# Fitting a helical minibinder to an archaeal thioredoxin-like fold

How do you cover a hydrophobic surface that is dotted with negative charges? Burying nonpolar side chains is generally favorable, but burying a carboxylate costs energy unless something replaces the water around it. This site on the thioredoxin-like fold domain-containing protein from Aeropyrum mixes both kinds of chemistry across a sheet, several loops and a C-terminal helix.

Target sequence: MVEATIYVGIDWRGRLAERVVREAAAILAREYGVPLEVSVVEIPSDSRESESRGLPVLMVDGIVVAEGRVPSIEEVVDGVFKMLEAARGVGPAGFPVFDDGVWDVVEEAIA

The starting binder has 67 residues in three helices: SERLARLVYLGTAFVKRMGKRARSKRELLELAKRHFRRMARGQRLSRREANRVKRAMADAALEVIAQ

Predicted structure:
């Protein structure tokens, strides 16, 4: 399942960006039968601080689709279809090279 | 680089926010690992870059767990 993560400040641009992503998710589900997982990451910053930090930021499966501005519905939808195309041609290419025990430290802390 | 520092910042923010919303420490870990893998792949991070983001996100997760 494709994931859209929207990083937002506490301001009107952040609220609008979240709404755009959720509306795009509804369109994808309703018109295309494509589920989209939406994650909203609120960063406690006012509009001036959010601007200096380049918020809002939209990532679709780790690819930045928009930053420093509110994304359009079309940008979200196009970003999702690009990731669906990429997924068709690939299993995890090659090596899961990141098994250096860092996550195991967190695992132990949970137990 | 400035791009890498930004990704470290965003990855850390993701983990801290999910710490407030995750129903368990296990769920937090799984969300962090999944988001890291998507970011590393989508941004085409080198091994060194990915390790830096991963360590920052893991440290954030430990901080949340320790509360």
């Amino acid at each position: 399942m494709v994931e859209a993560t929207i990083y937002v400040g506490i301001d009107w641009r952040g609220r609008l960006a979240e709404r755009v992503v959720r509306e795009a998710a509804a369109i994808l589900a309703r018109e295309y039968g494509v589920p989209l997982e939406v994650s909203v990451v609120e960063i406690p910053s006012d509009s001036r601080e959010s601007e200096s930090r380049g918020l809002p930021v939209l990532m679709v499966d780790g690819i930045v689709v928009a930053e420093g501005r509110v994304p359009s519905i079309e940008e979200v939808v196009d970003g999702v279809f690009k990731m669906l195309e990429a997924a068709r041609g690939v299993g995890p290419a090659g090596f899961p090279v990141f098994d250096d025990g860092v996550w195991d430290v967190v695992e132990e802390a949970i137990a | 680089s400035e791009r890498l520092a930004r990704l470290v910042y965003l990855g850390t923010a993701f983990v801290k926010r999910m710490g407030k919303r995750a129903r368990s420490k296990r769920e937090l870990l799984e969300l962090a690992k999944r988001h890291f893998r998507r970011m590393a792949r989508g941004q085409r991070l080198s091994r060194r870059e990915a390790n830096r983001v991963k360590r920052a996100m893991a440290d954030a997760a430990l901080e949340v767990i320790a509360q």

All structures and changes in binding here come from computer prediction, with nothing measured in a lab. Each design is made from the best design so far and compared with it, and its changes carry forward only if it comes out ahead.

## R26N and R47W

Does the R26N, R47W design retain, exceed or fall short of the starting design's binding? It is predicted to fall short.

In the binder's second helix, R26 forms a salt bridge with the target's E107, whereas the shorter, neutral asparagine only grazes target I110. In the third helix, tryptophan loses R47's faint contact with target F98. The missing salt bridge is a plausible cause, though the changes are not tested separately.

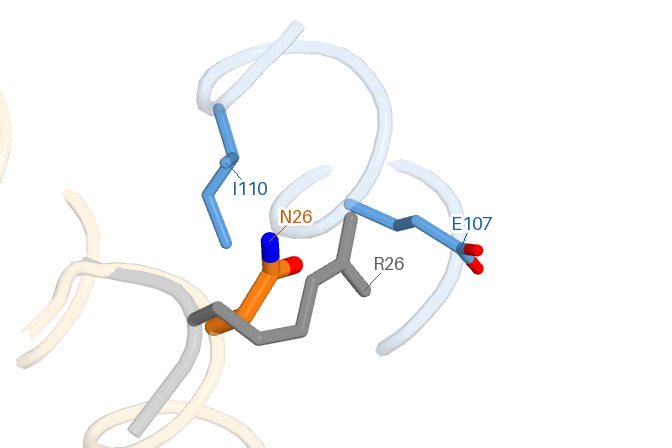
R26N beside target E107 and I110, with the old side chain gray, the new one orange and target residues blue. In every panel, a dashed line is a polar contact in that particular model; the text follows the consensus of the predictions, so the two can differ.

## L10I, L29F and H35S

Would you keep or toss L10I, L29F and H35S? Toss them; predicted binding worsens greatly.

Originally, binder L10 rests on target Y7, and binder H35 hydrogen-bonds to that tyrosine while touching target T5. Binder L29 nestles among the target's W103, V106, E107 and I110. The variant cannot be placed reliably, perhaps because the sheet and helix contacts are disturbed at once.

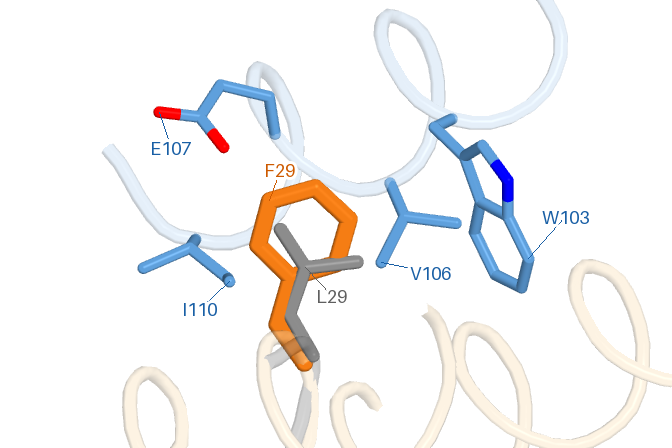
L29F laid onto the earlier design's pose, with target W103, V106, E107 and I110.

## R21F, H35N and Q43T

What do R21F, H35N and Q43T mean for binding? Sharply reduced binding is predicted.

Binder R21 only brushes target V40, but binder Q43 hydrogen-bonds to the backbone of target G62, and binder H35 engages target T5 and Y7. No dependable arrangement emerges afterward. Replacing H35 is common to this design and the previous one, which suggests, without proving, that its ring matters.

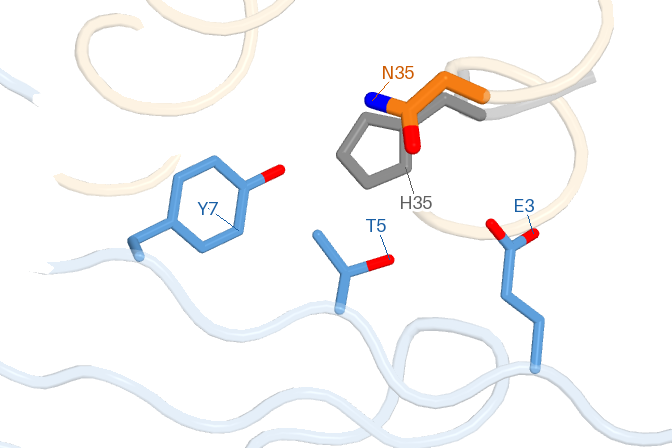
H35N with target E3, T5 and Y7.

## K33Y and R38H

With K33Y and R38H, does binding match, surpass or trail that of the start? It is predicted to trail by a wide margin.

Binder R38 forms salt bridges with the target's E3, E37 and D61 and a hydrogen bond to its M1 backbone. Histidine, shorter and mostly neutral, still touches target E3 and D61, hydrogen-bonding to the former, but makes no salt bridge. Binder Y33 lies against target W103 as lysine did, while binder F36 loses that contact. Either change could be responsible.

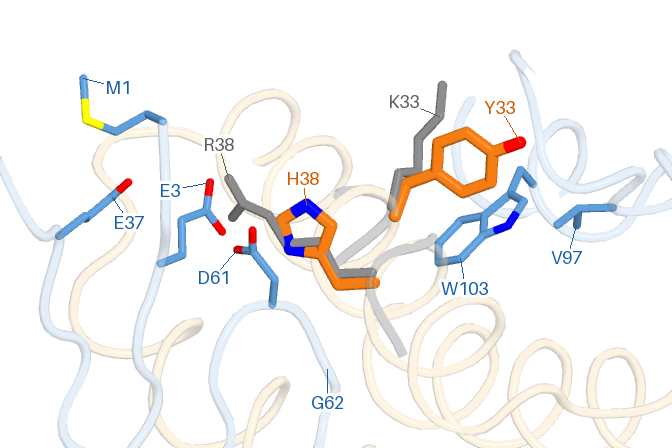
R38H and K33Y with target M1, E3, E37, D61 and W103.

## Y9H and L62F

Are Y9H and L62F worth keeping? No; modelled binding becomes much worse.

Binder Y9 lies against target I43 and R53 and hydrogen-bonds to the latter, while the smaller histidine scarcely reaches I43. Binder R6 also loses its bond to the target's R53 backbone. At binder position 62, phenylalanine keeps target V105 but trades V106 for A109. New salt bridges elsewhere apparently do not compensate.

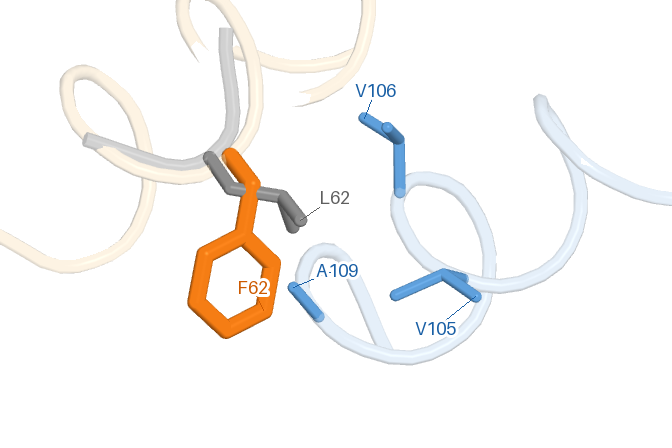
L62F with target V105, V106 and A109.

## G11A and K54Q

How would you sum up the effect of G11A and K54Q? Enhanced binding is predicted, and both changes carry forward.

In the binder's third helix, glutamine gives up K54's salt bridge with target D100 but stays against target V102 and W103. Elsewhere, binder K33 gains a salt bridge with target E107, and binder R41 and M57 reach target F95 and W103, respectively. Binder position 11 has no steady target contact before or after, although alanine may stabilize the first helix better than flexible glycine. The credit belongs to the pair.

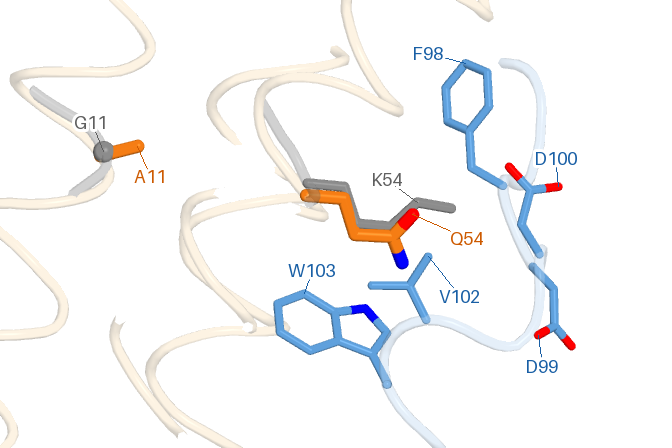
K54Q and G11A with target F98, D99, D100, V102 and W103.

## A40Y and S46Y

Does the A40Y, S46Y design exceed, equal or fall below the best design so far? Its predicted binding falls below.

Binder A40 only skims target F95, whereas tyrosine settles against the target loop's P96 and F98. In the binder's own loop, Y46 loses serine's light touch on target F98. Binder M57 also leaves target W103, so the added loop contact may come at the expense of packing on the helix.

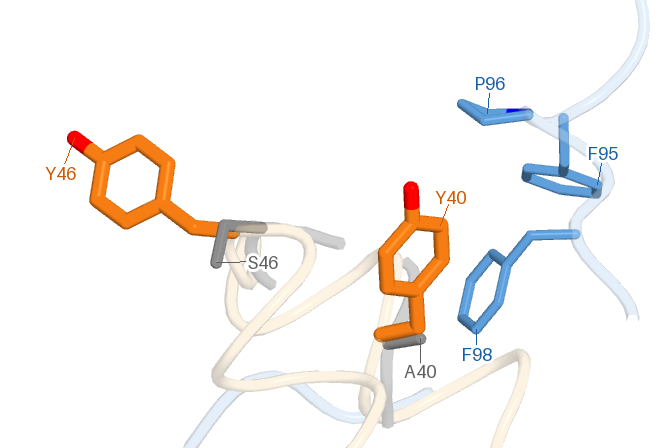
A40Y and S46Y with target F95, P96 and F98.

## R38P, S46L and A50P

Should R38P, S46L and A50P stay or go? They go; predicted binding drops steeply.

Binder R38 pairs with target E3 and D61 beforehand, while binder S46 and A50 just brush target F98. The variant has no trustworthy placement. Proline lacks the backbone NH that helical hydrogen bonds need, so putting it in both the second and third helices may distort the binder.

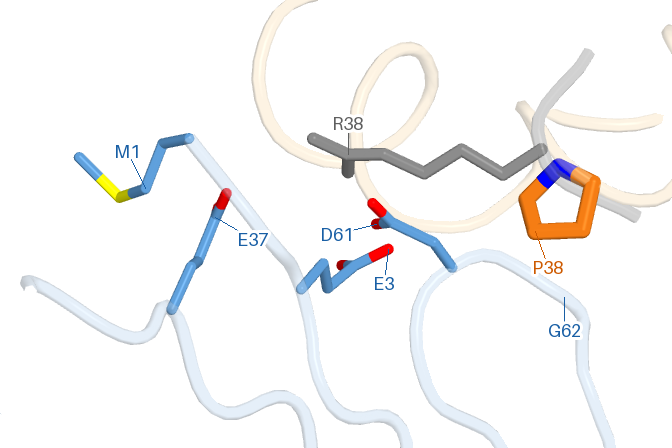
R38P laid onto the earlier design's pose, with target M1, E3, E37, D61 and G62.

## A13P and A50G

What happens to binding with A13P and A50G? It is predicted to weaken.

Proline at binder position 13 keeps alanine's contact with target I43 and adds V41, but binder R17 loses its salt bridge with target E42 as contacts shift along the first helix. Binder G50 grazes target F98 much as alanine did. Both new residues generally favor helices less than alanine, which may explain the decline.

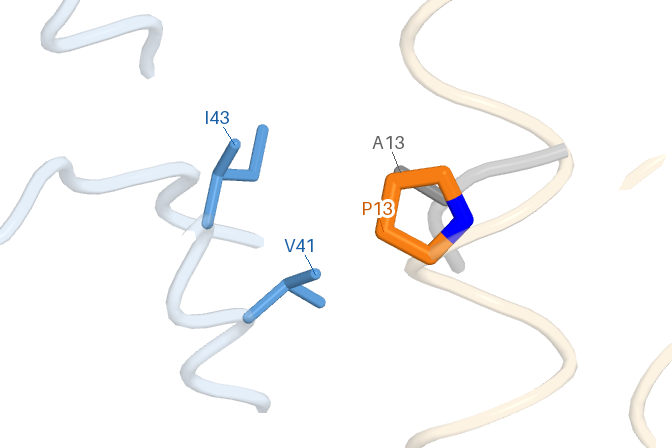
A13P with target V41 and I43.

## R38E, A40S and I65M

Do R38E, A40S and I65M raise, retain or lower binding? They roughly retain it in the prediction, so the best design so far stands.

Glutamate at binder position 38 replaces salt bridges to target E3 and D61 with like charges in close quarters. Meanwhile, binder S40 reaches target V97, and binder M65 presses on target V106 and I110, which isoleucine only skimmed. These gains may offset the repulsion, or the salt bridges may matter less than they appear to.

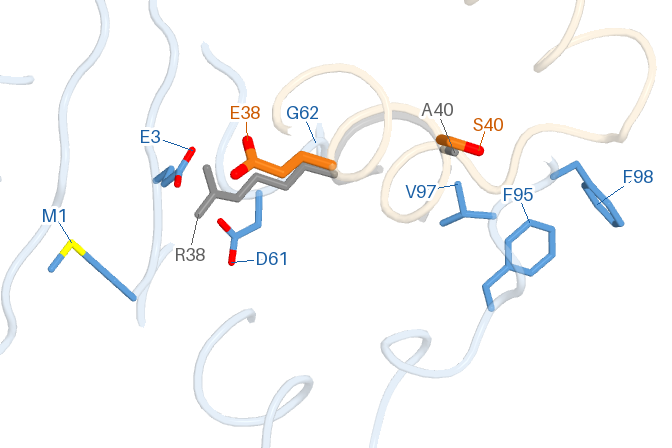
R38E and A40S with target E3, D61, F95 and V97.

## Y9L, K33M and L62K

Y9L, K33M and L62K: keep or toss? Toss; computed binding worsens.

Binder L9 still touches target R53 but loses tyrosine's hydrogen bond and its contact with target I43. Binder M33 stays on target W103 without lysine's salt bridge to E107. Binder K62 hardly meets target V105 and V106, nonpolar partners better suited to leucine. Each change gives something up, so the blame cannot be assigned.

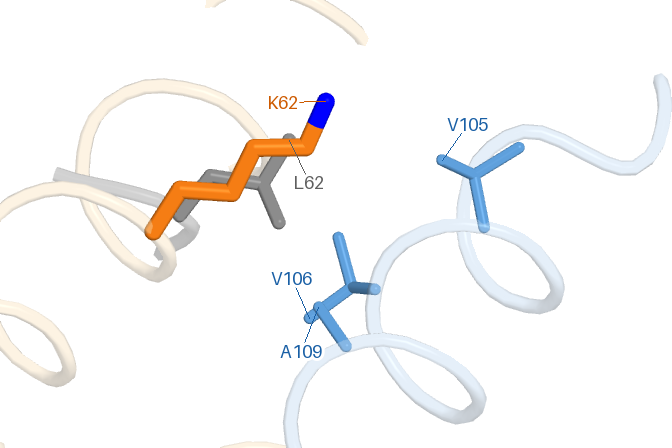
L62K with target V105, V106 and A109.

## Y9I and A61L

What is the consequence of Y9I with A61L? Predicted binding is essentially unaltered, and neither change carries forward.

Isoleucine at binder position 9 loses tyrosine's hold on target I43 and R53, leaving a glancing contact with R53. Leucine at binder position 61 keeps alanine's contact with target V106 and extends to W103. A gain on the third helix may balance a loss on the first.

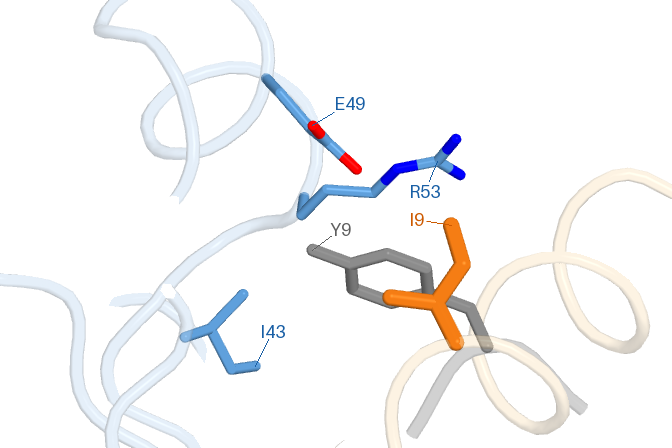
Y9I with target I43, E49 and R53.

## F14I, F36V and Q54M

Does the F14I, F36V, Q54M design retain, exceed or fall short of the binding of the best design so far? It is predicted to fall far short.

Beforehand, binder F14 covers target T5 and V41, binder F36 meets target W103, and binder Q54 touches target V102 and W103. The variant's position is too uncertain to read contacts from. Smaller, beta-branched residues in place of the rings could leave gaps and weaken the helices, though Q54M may also contribute.

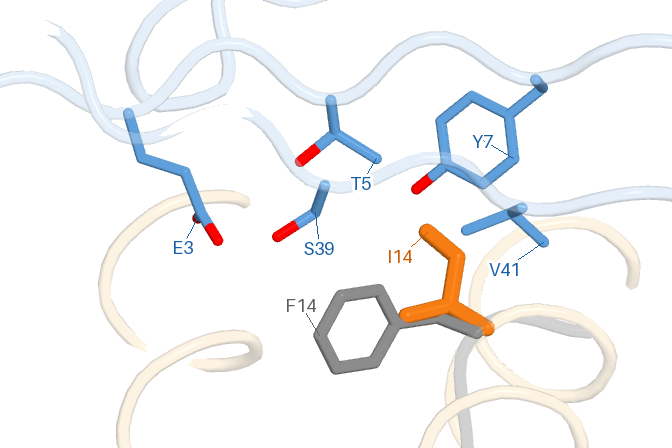
F14I laid onto the earlier design's pose, with target E3, T5, Y7, S39 and V41.

## A13Y, R17E and R47P

Would you keep or toss A13Y, R17E and R47P? Keep them; predicted binding improves, making this the best design so far.

Tyrosine at binder position 13 extends alanine's contact with target I43 to P44. Binder E17 stays against target V41 and replaces arginine's salt bridge to target E42 with a hydrogen bond to that residue's backbone. Binder R47, by now resting on target F98 and paired with D100, loses both as proline. That position lies at the start of the third helix, where proline is usually tolerated. The tyrosine's broader packing is an appealing explanation, but no design isolates it.

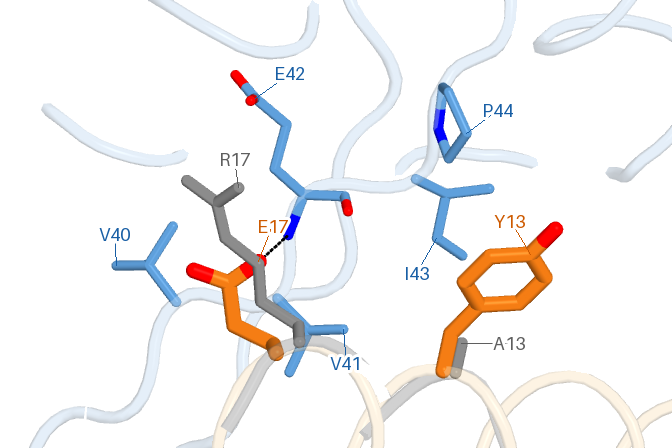
R17E and A13Y with target V40, V41, E42, I43 and P44.

## L29M, K33S and R34F

How does binding respond to L29M, K33S and R34F? Reduced binding is predicted.

Binder M29 keeps target V106 and E107 but loses leucine's contacts with W103 and I110. Binder S33 still touches target W103 without bridging to E107, and binder F34 forfeits arginine's salt bridge to target E37. The second helix thus sheds both packing and charge pairing, and either loss could matter.

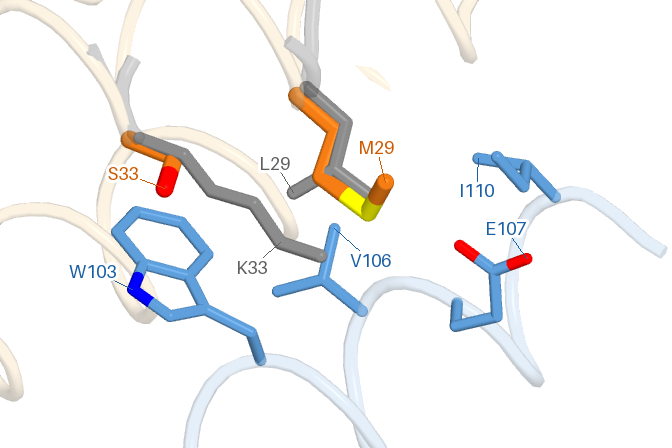
L29M and K33S with target W103, V106, E107 and I110.

## R6D and Q54Y

With R6D and Q54Y, does binding surpass, match or trail the best design so far? It is predicted to trail.

Binder R6 hydrogen-bonds to the backbone of target R53 and G54 and pairs with target E67. Aspartate, short and negative, holds none of these. Binder Y54 trades glutamine's contact with target V102 for F98, stays on W103 and adds a backbone hydrogen bond to it. Losing the arginine seems the likelier cause, though binder F36 also slips off target W103.

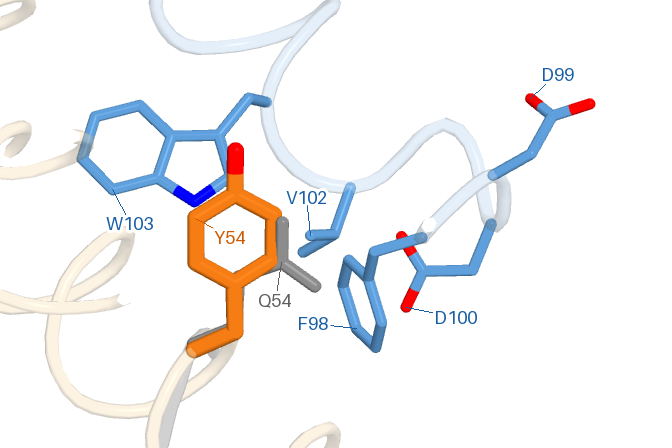
Q54Y with target F98, D99, D100, V102 and W103.

## Q43M and Q54N

Should Q43M and Q54N stay or go? They go; modelled binding worsens.

Methionine at binder position 43 exchanges a hydrogen bond to the target's G62 backbone for packing along G62, I63 and V64. Binder N54 hydrogen-bonds to target W103 but no longer reaches V102. Binder K33 and F36 also lose their links to target E107 and W103, respectively, so the cost may lie partly beyond the changed positions.

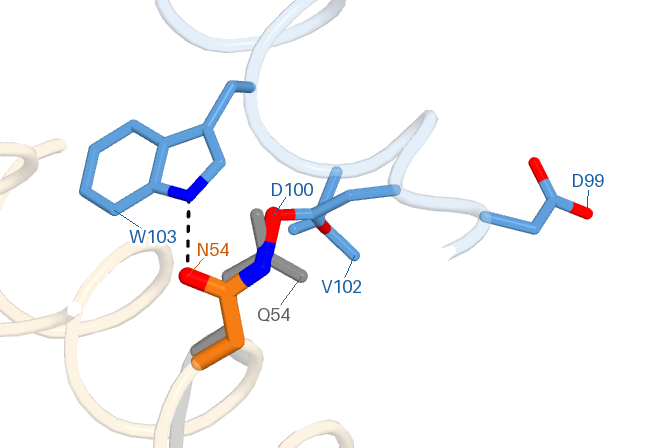
Q54N with target D99, D100, V102 and W103.

## L10F and I65A

What do L10F and I65A do to binding? They are predicted to reduce it.

Phenylalanine at binder position 10 keeps leucine's contacts with target Y7 and V57 and adds I43 and L55, but binder R6 loses its bond to the target's G54 backbone. Binder I65 skims target V106, A109 and I110, and alanine skims only I110. The larger ring may crowd its neighbors, or the light helix contacts may count; the contacts do not settle which.

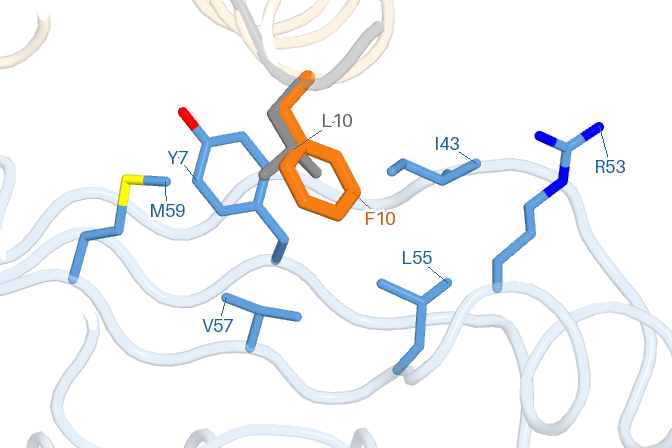
L10F with target Y7, I43, R53, L55, V57 and M59.

## The resulting design and what the target wants

The best design overall carries G11A, A13Y, R17E, R47P and K54Q. It is predicted to bind far better than the start, with a confidently modelled interface.

Final sequence: SERLARLVYLATYFVKEMGKRARSKRELLELAKRHFRRMARGQRLSPREANRVQRAMADAALEVIAQ

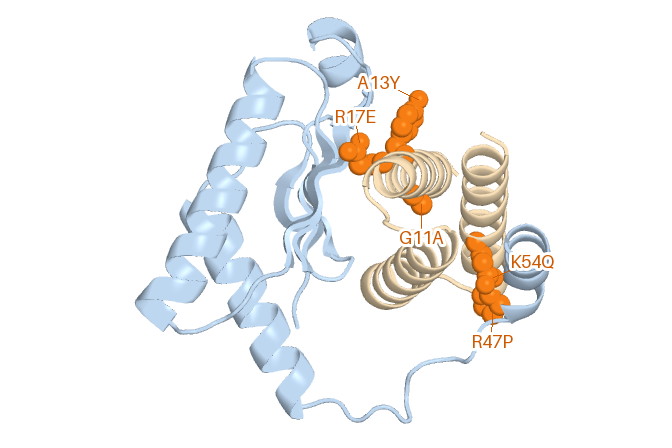
The whole final complex, with the target pale blue, the binder pale orange and side chains that differ from the start as orange spheres.

The predictions favor a binder that covers both the target's sheet and its C-terminal helix. Because the changes come in groups, preferences at single positions remain inferences.

Over the target's T5, Y7, V41, I43 and P44, they favor leucine at binder position 10, aromatic rings at 13 and 14, and a hydrogen-bonding histidine at 35. At the edges, they favor polar side chains that reach the target's backbone, as binder R6, E17 and Q43 do.

On the helix, target W103 is the hub, surrounded by binder L29, A32, K33, F36, Q54, M57 and A58. The favored surface here is largely nonpolar, with glutamine at binder position 54 and leucine at 62, the latter against target V105 and V106. Positive binder residues at 26, 33 and 34 complement the target's E107 and E37. Binder Y9 and R38 are well connected, yet each can be replaced with little net effect in a design that adds packing elsewhere.

The predictions disfavor proline inside a helix, though it is accepted at the start of the third. They also disfavor designs that shrink binder F14, H35 or F36, reverse the charge at position 6 or put a charge at 62. Extra bulk deserves caution too, since several designs gain contacts at one position, lose them at another and end up with weaker predicted binding.